Swapping side chains on a minibinder for a Nocardia carrier domain

The surface this binder covers is mostly helical, a patch of leucine, isoleucine and valine with serines alongside and charged residues around the rim. It belongs to a carrier domain-containing protein from Nocardia, and the sequence here may be just one domain of it.

Target: MPDTLPIRDYVAEFLRTHCDLEFDDIPPGATLDDLEVDSLTVLSIIVLVEKEYGLELPERRVAAARTFAELMDVLGVRIAAAP

Starting binder, 94 residues: SNSTLLEATVLFRSKKTGKLEVFRLAVNKDDKGITGRAALFLASDLGNPLAVYRFTASPKDEIKDVAKNLIEAVAKEQGLTILKATFKFIEINN

Modelled complex:
């Protein structure tokens, strides 16, 4: 059985297809508002990732993410400036 | 695997404070079931949720009915009047 697609690649595909955003072009400090990614889109990403990967992510951080780096941190996706 | 994503935005008025509140809800349904998350905000402060929600439902349930029932339950629990609800359905093909 092939391994599950990494969360990063799953998220990148969603951003490309539903937000017209290229993951590698997004500055980590960009606000979600600057990217036109509102909190509803954030909730959608979280719901899909949780279901696909069998995760339960922290509800308050999900709803409060304001930057791309914060969203990736919630998802556990490493980027240049994130843990 | 294929699934349906429902996105909803609901504008509420608080009976307690008279202030406008925004409820954002995302729900995904596939053959295994329904999962969802939501957050309630003051319209003036969309970065600081007043309440957050996570829920699941049976694959036998209709995704729009689950969403509507949650919206009504939140309105009742939080003392809110529904002013407007907007729904968007997106097909997810993996």
């Amino acid at each position: 059985m092939p391994d599950t697609l990494p969360i990063r690649d799953y998220v990148a595909e969603f951003l490309r297809t539903h937000c017209d955003l290229e993951f590698d072009d997004i500055p980590p400090g960009a606000t979600l508002d600057d990217l036109e990614v509102d909190s509803l889109t954030v909730l959608s990403i979280i719901v899909l990732v949780e279901k696909e990967y069998g995760l339960e992510l922290p509800e308050r951080r999900v709803a409060a993410a304001r930057t791309f780096a914060e969203l990736m941190d919630v998802l556990g996706v490493r980027i240049a400036a994130a843990p | 695997s294929n699934s349906t994503l429902l996105e909803a935005t609901v504008l509420f008025r608080s009976k307690k404070t008279g202030k406008l509140e925004v409820f954002r809800l995302a729900v995904n349904k596939d053959d295994k079931g329904i999962t969802g998350r939501a957050a309630l905000f003051l319209a003036s402060d969309l970065g600081n949720p007043l309440a957050v929600y996570r829920f699941t439902a049976s694959p036998k349930d209709e995704i729009k009915d689950v969403a509507k029932n949650l919206i009504e339950a939140v309105a009742k629990e939080q003392g809110l009047t529904i002013l407007k609800a907007t729904f968007k359905f997106i097909e997810i093909n993996n």

All structures and binding effects here come from computation, with none measured in the lab. Each variant is made from the parent, the best design so far, and replaces it only if predicted to bind better. Residues belong to the binder unless marked as the target's.

Problem: G47, in a loop, only grazes target A64 and R66. What does G47K do?

Solution: The swap is expected to help, and this variant becomes the parent. K47 forms a salt bridge with target D33 and a backbone hydrogen bond to target R66. Lysine's reach probably lets the loop engage a charge that glycine cannot.

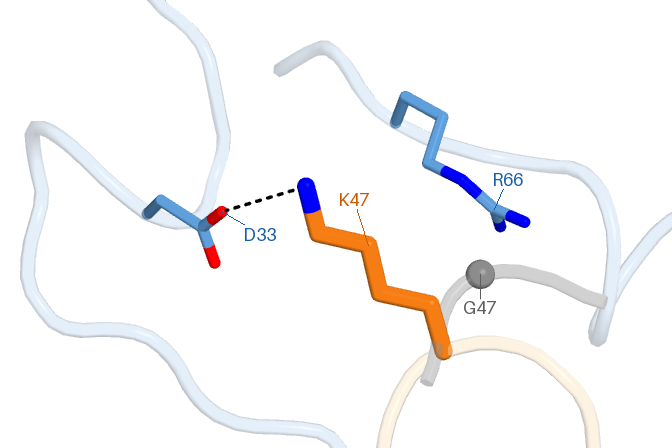
G47K beside target D33 and R66, with the old residue in gray, the new in orange and the target's in blue. The close-ups each come from a single predicted structure, whose polar contacts are dashed; the text goes by what most predictions agree on, which may be fewer bonds.

Problem: R37 lies against target I46 and V47 and hydrogen-bonds to the backbone of target L57. R54 touches target E56, and both arginines pair with target E50. How does R37K/R54K fare?

Solution: Little change is expected, so the parent stays. K37 keeps the packing and pairs with target E50 and E59, while K54 pairs with target E56. The rearranged salt bridges may offset the lost backbone bond.

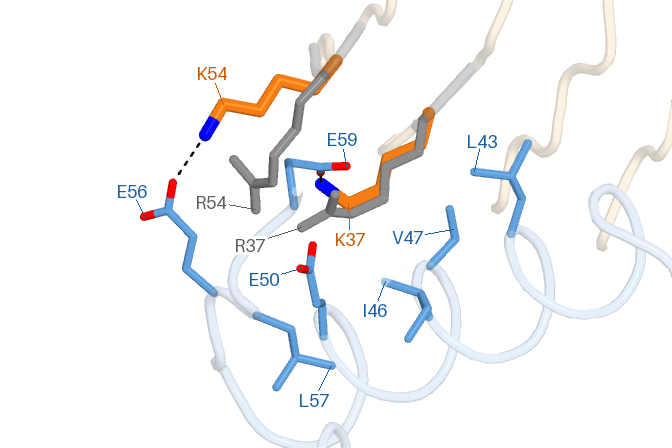
R37K/R54K among target I46, V47, E50, E56, L57 and E59.

Problem: E7 rests on target L40 and hydrogen-bonds to target S44, while Y53 brushes target E59. What comes of E7Q/Y53R?

Solution: Predicted binding is about level, and neither swap is kept. Q7 makes the same contacts as glutamate, suggesting that the charge is dispensable, and R53 remains peripheral.

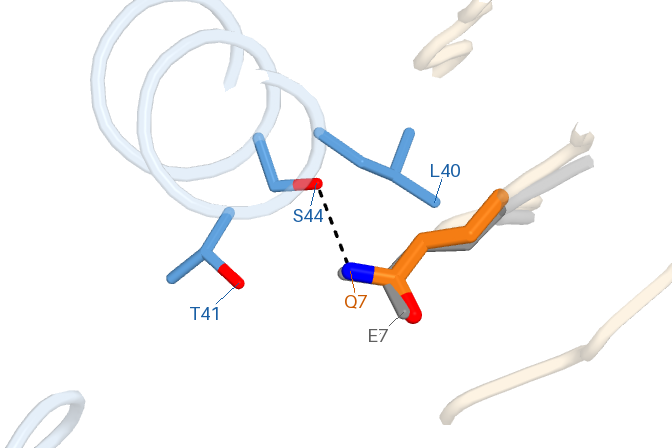
E7Q with target L40, T41 and S44.

Problem: E7 and R24 both touch target L40 and hydrogen-bond to target S44 and S39, respectively. N28 meets target L48 and K51. What about E7W/R24Q/N28M?

Solution: This set is expected to hurt badly. The binder cannot be placed reliably, so there are no new contacts to read. Disturbing two hydrogen bonds may contribute, but no single swap can be blamed.

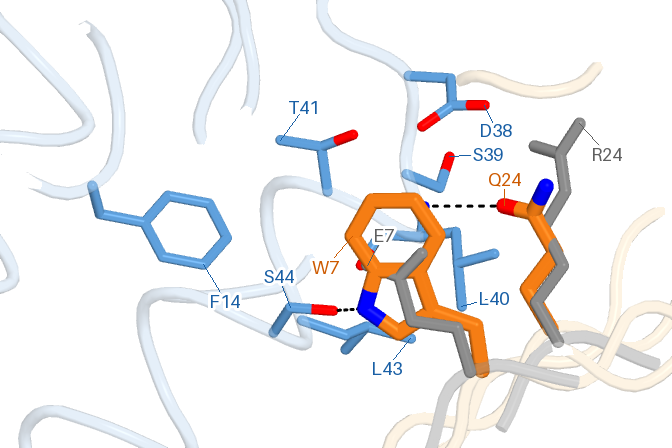
R24Q and E7W near target D38, S39, L40 and S44.

Problem: F41 skims target S39, K47 links to target D33 and R66, and I92 sits against target F14 and L48. What follows from F41S/K47H/I92Y?

Solution: Together they are expected to hurt a great deal. H47 keeps the backbone bond but loses the salt bridge, Y92 loses target F14, and S41 makes no lasting contact. Several separate losses plausibly add up.

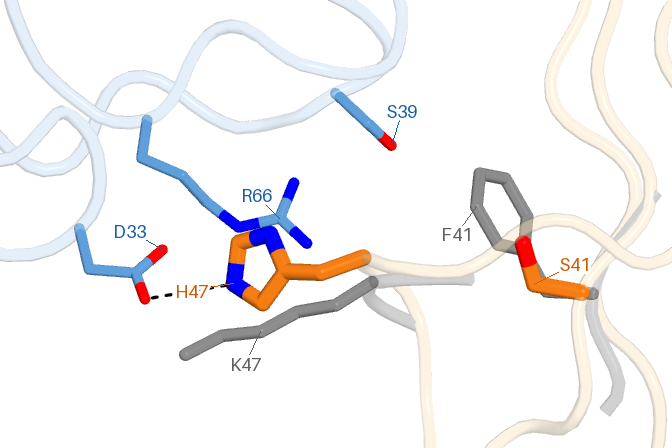
K47H and F41S with target D33, S39 and R66.

Problem: On strand 3, R37 engages target I46, V47, E50 and L57, while A39 hardly reaches target L43. How does R37N/A39I compare?

Solution: The pair is expected to hurt severely. I39 does settle against target L43, but N37 retains only target V47. Asparagine is probably too short, besides being uncharged, to do arginine's several jobs.

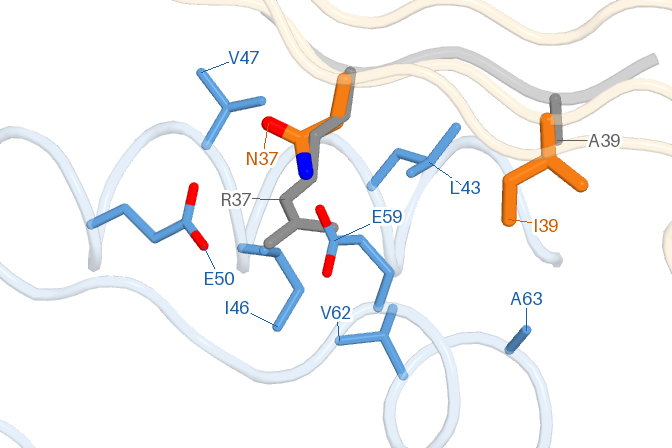
R37N/A39I facing target L43, I46, V47 and E50.

Problem: E7 contacts target L40 and S44, I34 grazes target K51, and N94 leans on target Y10. What happens with E7S/I34D/N94W?

Solution: Predicted binding falls sharply. No dependable arrangement of the complex emerges, leaving the cause open, though aspartate is generally a poor substitute for isoleucine in a strand.

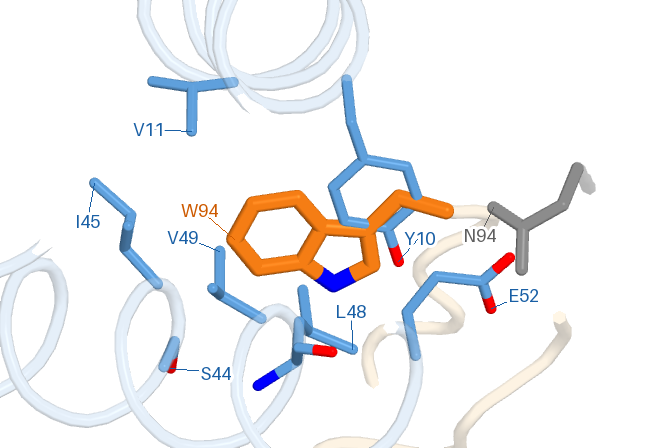
N94W laid onto the parent's pose, near target Y10, L48 and E52.

Problem: A39 is at the fringe of target L43, and V52, on strand 4, touches target E59. What does A39F/V52L bring?

Solution: It is expected to help, and both swaps join the parent. F39 spreads across target S39, L43 and A63, while L52 keeps valine's partner. R37 gains a salt bridge to target E59 as R54 loses its own to target E50. The ring likely fills spare room over the nonpolar patch, though neither swap is tested alone.

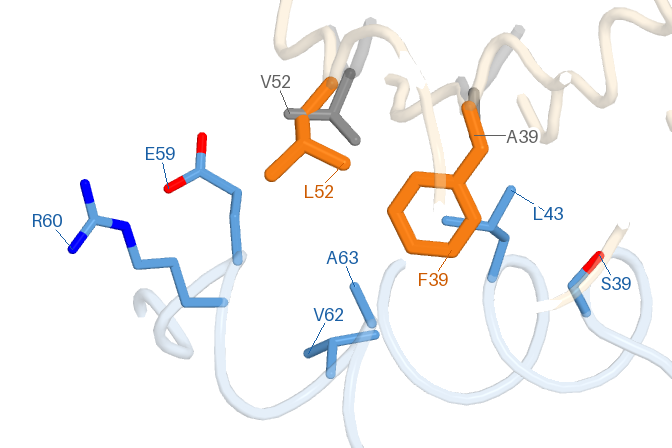
A39F/V52L with target S39, L43, E59 and A63.

Problem: L5, on strand 1, nestles against target S44 and L48. What is the effect of L5E?

Solution: This one swap is expected to hurt greatly. E5 hydrogen-bonds to target S44 but gives up target L48. The bond probably cannot repay the cost of putting a charge on a greasy surface.

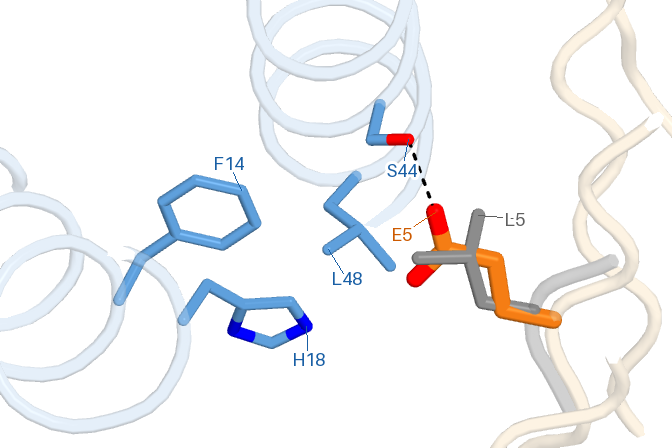
L5E beside target F14, H18, S44 and L48.

Problem: A26 sits against target L43 and S44, F41 against target S39, and L52 against target E59. Where does A26S/F41V/L52N land?

Solution: Far below the parent in predicted binding. S26 adds a hydrogen bond to target S44, but V41 loses its contact, N52 hardly reaches the target, and F39 parts from target A63. Lost packing seems to outweigh the polar gain.

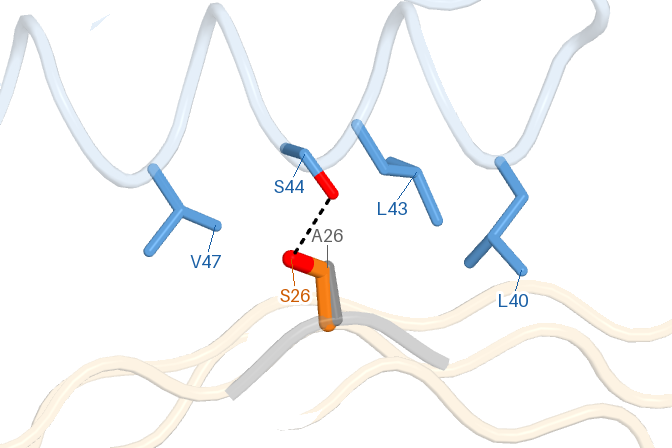
A26S among target L40, L43, S44 and V47.

Problem: A26 lies close against target L43 and S44, whereas A8 and N48 only brush target L40 and R66, respectively. What about A8I/A26L/N48W?

Solution: The trio is expected to hurt badly, and the modelled complex is too uncertain to interpret. Leucine may crowd the target's helix where alanine fits, but the other swaps could also matter.

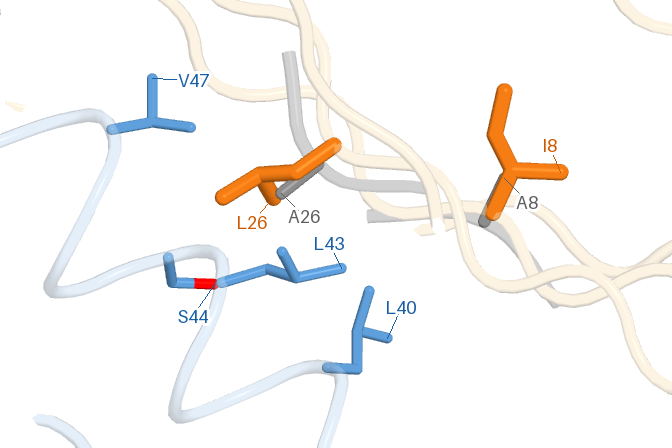
A26L and A8I near target L40, L43, S44 and V47.

Problem: T56, on strand 4, has no consistent partner on the target. Does T56E matter?

Solution: It is expected to make little difference and is not kept. E56 finds no partner either, which likely explains the indifference.

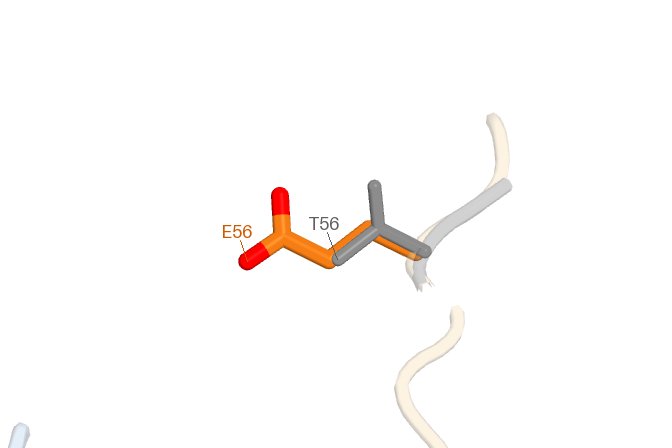
T56E, with no target residue near enough to draw.

Problem: V27 and G36 both skim target V47, and F41 rests on target S39. How does V27I/G36N/F41I do?

Solution: These swaps are expected to hurt considerably. I41 draws back from target S39, while I27 and N36 stay marginal. Such small contact changes do not explain so large a drop.

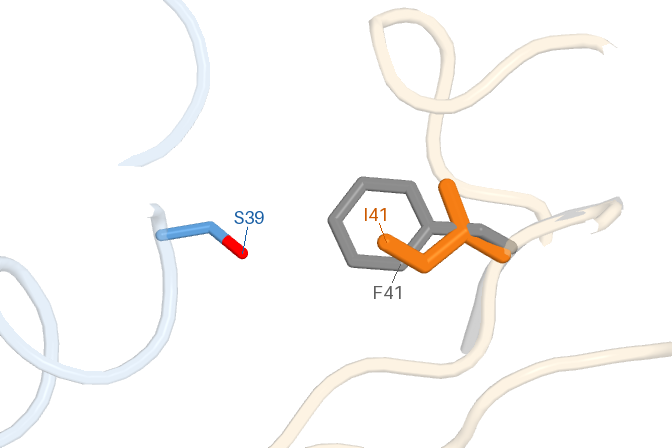
F41I next to target S39.

Problem: S1 grazes target E52, A38 grazes target L43, and K47 holds target D33 and R66. What results from S1L/A38I/K47R?

Solution: A steep loss of binding is predicted. L1 has no stable contact and I38 adds none. R47 keeps both of lysine's links but brings its positive charge near target R66, so repulsion is one possible contributor.

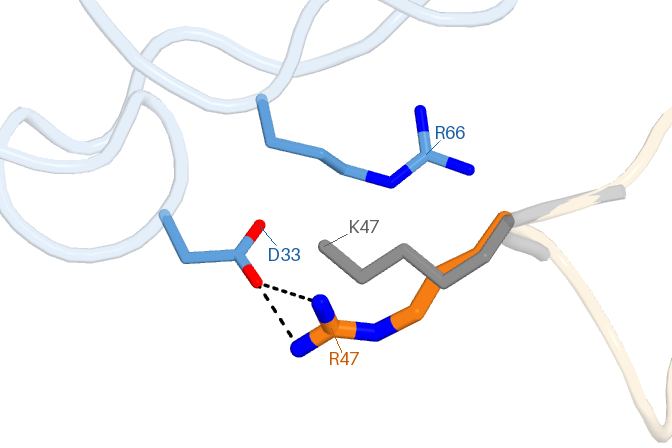
K47R with target D33 and R66.

Problem: K64, in the binder's helix, makes no regular target contact, and I90 just reaches target H18. What does K64E/I90L change?

Solution: The expected effect is roughly neutral, and the parent stands. L90 sits more snugly on target H18, apparently to little benefit, and E64 stays out of the interface.

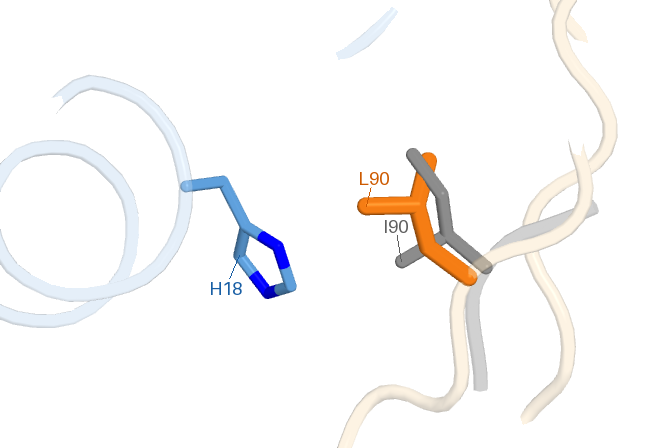
I90L beside target H18.

Problem: E7 contacts target L40 and S44, T35 brushes target V47, and L52 touches target E59. How does E7Q/T35L/L52K turn out?

Solution: The combination is expected to help and becomes the parent. L35 lies across target V47, E50 and K51, K52 touches target E59 and A63, and R54 regains its bridge to target E50. Q7 keeps the old contacts, as in the earlier neutral variant, so the gain more likely comes from leucine's coverage, lysine's charge near the acidic rim, or both.

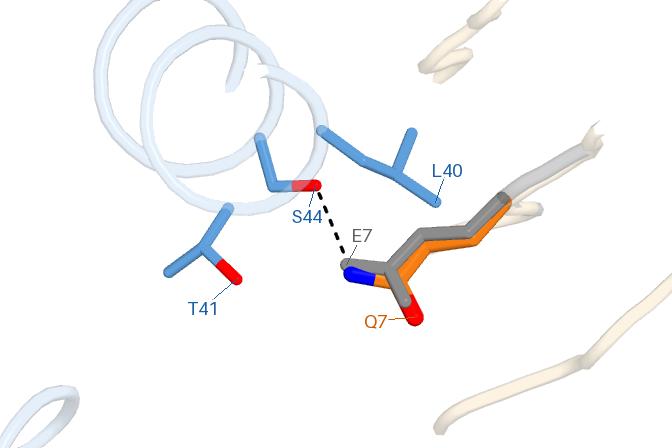
E7Q alongside target L40, T41 and S44.

Problem: L25 and I90 make only glancing contact with target L40 and H18, respectively. What happens with L25Y/I90Q?

Solution: This pair is expected to hurt. Q90 gains a hydrogen bond to target H18, and Y25 stays at the margin. The contacts offer no clear cause, though the binder's own packing may suffer.

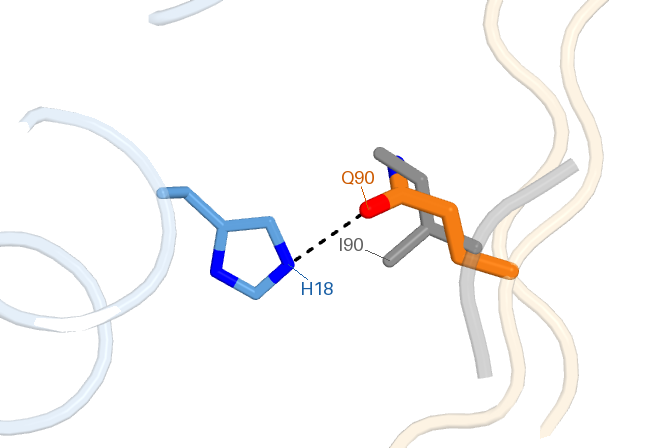
I90Q next to target H18.

Problem: A8 and T9, on strand 1, each skim target L40. What does A8F/T9Q do?

Solution: No real shift is expected, and the parent is unchanged. F8 still hardly meets target L40 and Q9 loses touch, suggesting that neither contributes much to the interface.

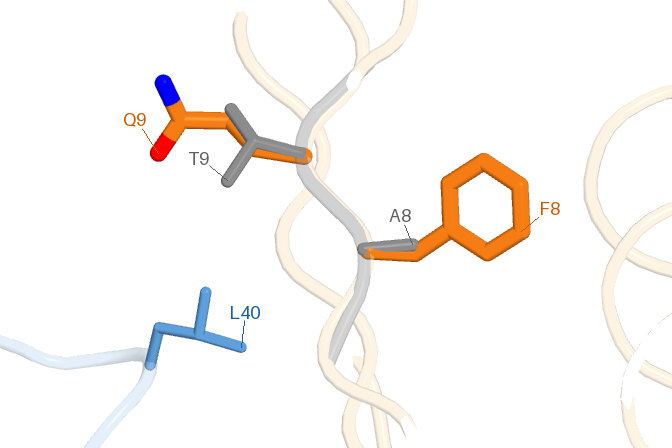
A8F/T9Q near target L40.

The best design overall carries E7Q/T35L/A39F/G47K/V52K relative to the start. It is predicted to bind far better, and its interface is modelled with confidence.

Final binder: SNSTLLQATVLFRSKKTGKLEVFRLAVNKDDKGILGRAFLFLASDLKNPLAKYRFTASPKDEIKDVAKNLIEAVAKEQGLTILKATFKFIEINN

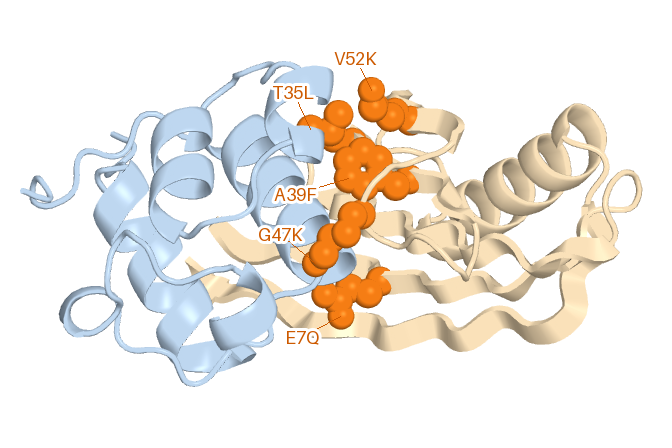
The final complex, with the target pale blue, the binder pale orange and side chains that differ from the start as orange spheres.

For this target, the predictions favor a sheet that covers the nonpolar patch with well-fitted side chains. That means L5 and I92 over target F14 and L48, a small A26 against target L43 and S44, L35 over target V47, and aromatic F39 over target L43, V62 and A63. F41 also looks worth keeping, since every variant replacing it fares far worse, although always alongside other swaps.

Around the rim, they favor long, positive side chains: K47 for target D33, and arginine or lysine at binder positions 37 and 54 for target E50, E56 and E59, with K52 nearby. Glutamate or glutamine at binder position 7 supplies a hydrogen bond to target S44, and R24 supplies one to target S39.

The clearest thing to avoid is a negative charge at binder position 5. Combined swaps also argue, less directly, against bulk at position 26, a short neutral residue at 37, and giving up nonpolar packing in exchange for one more hydrogen bond.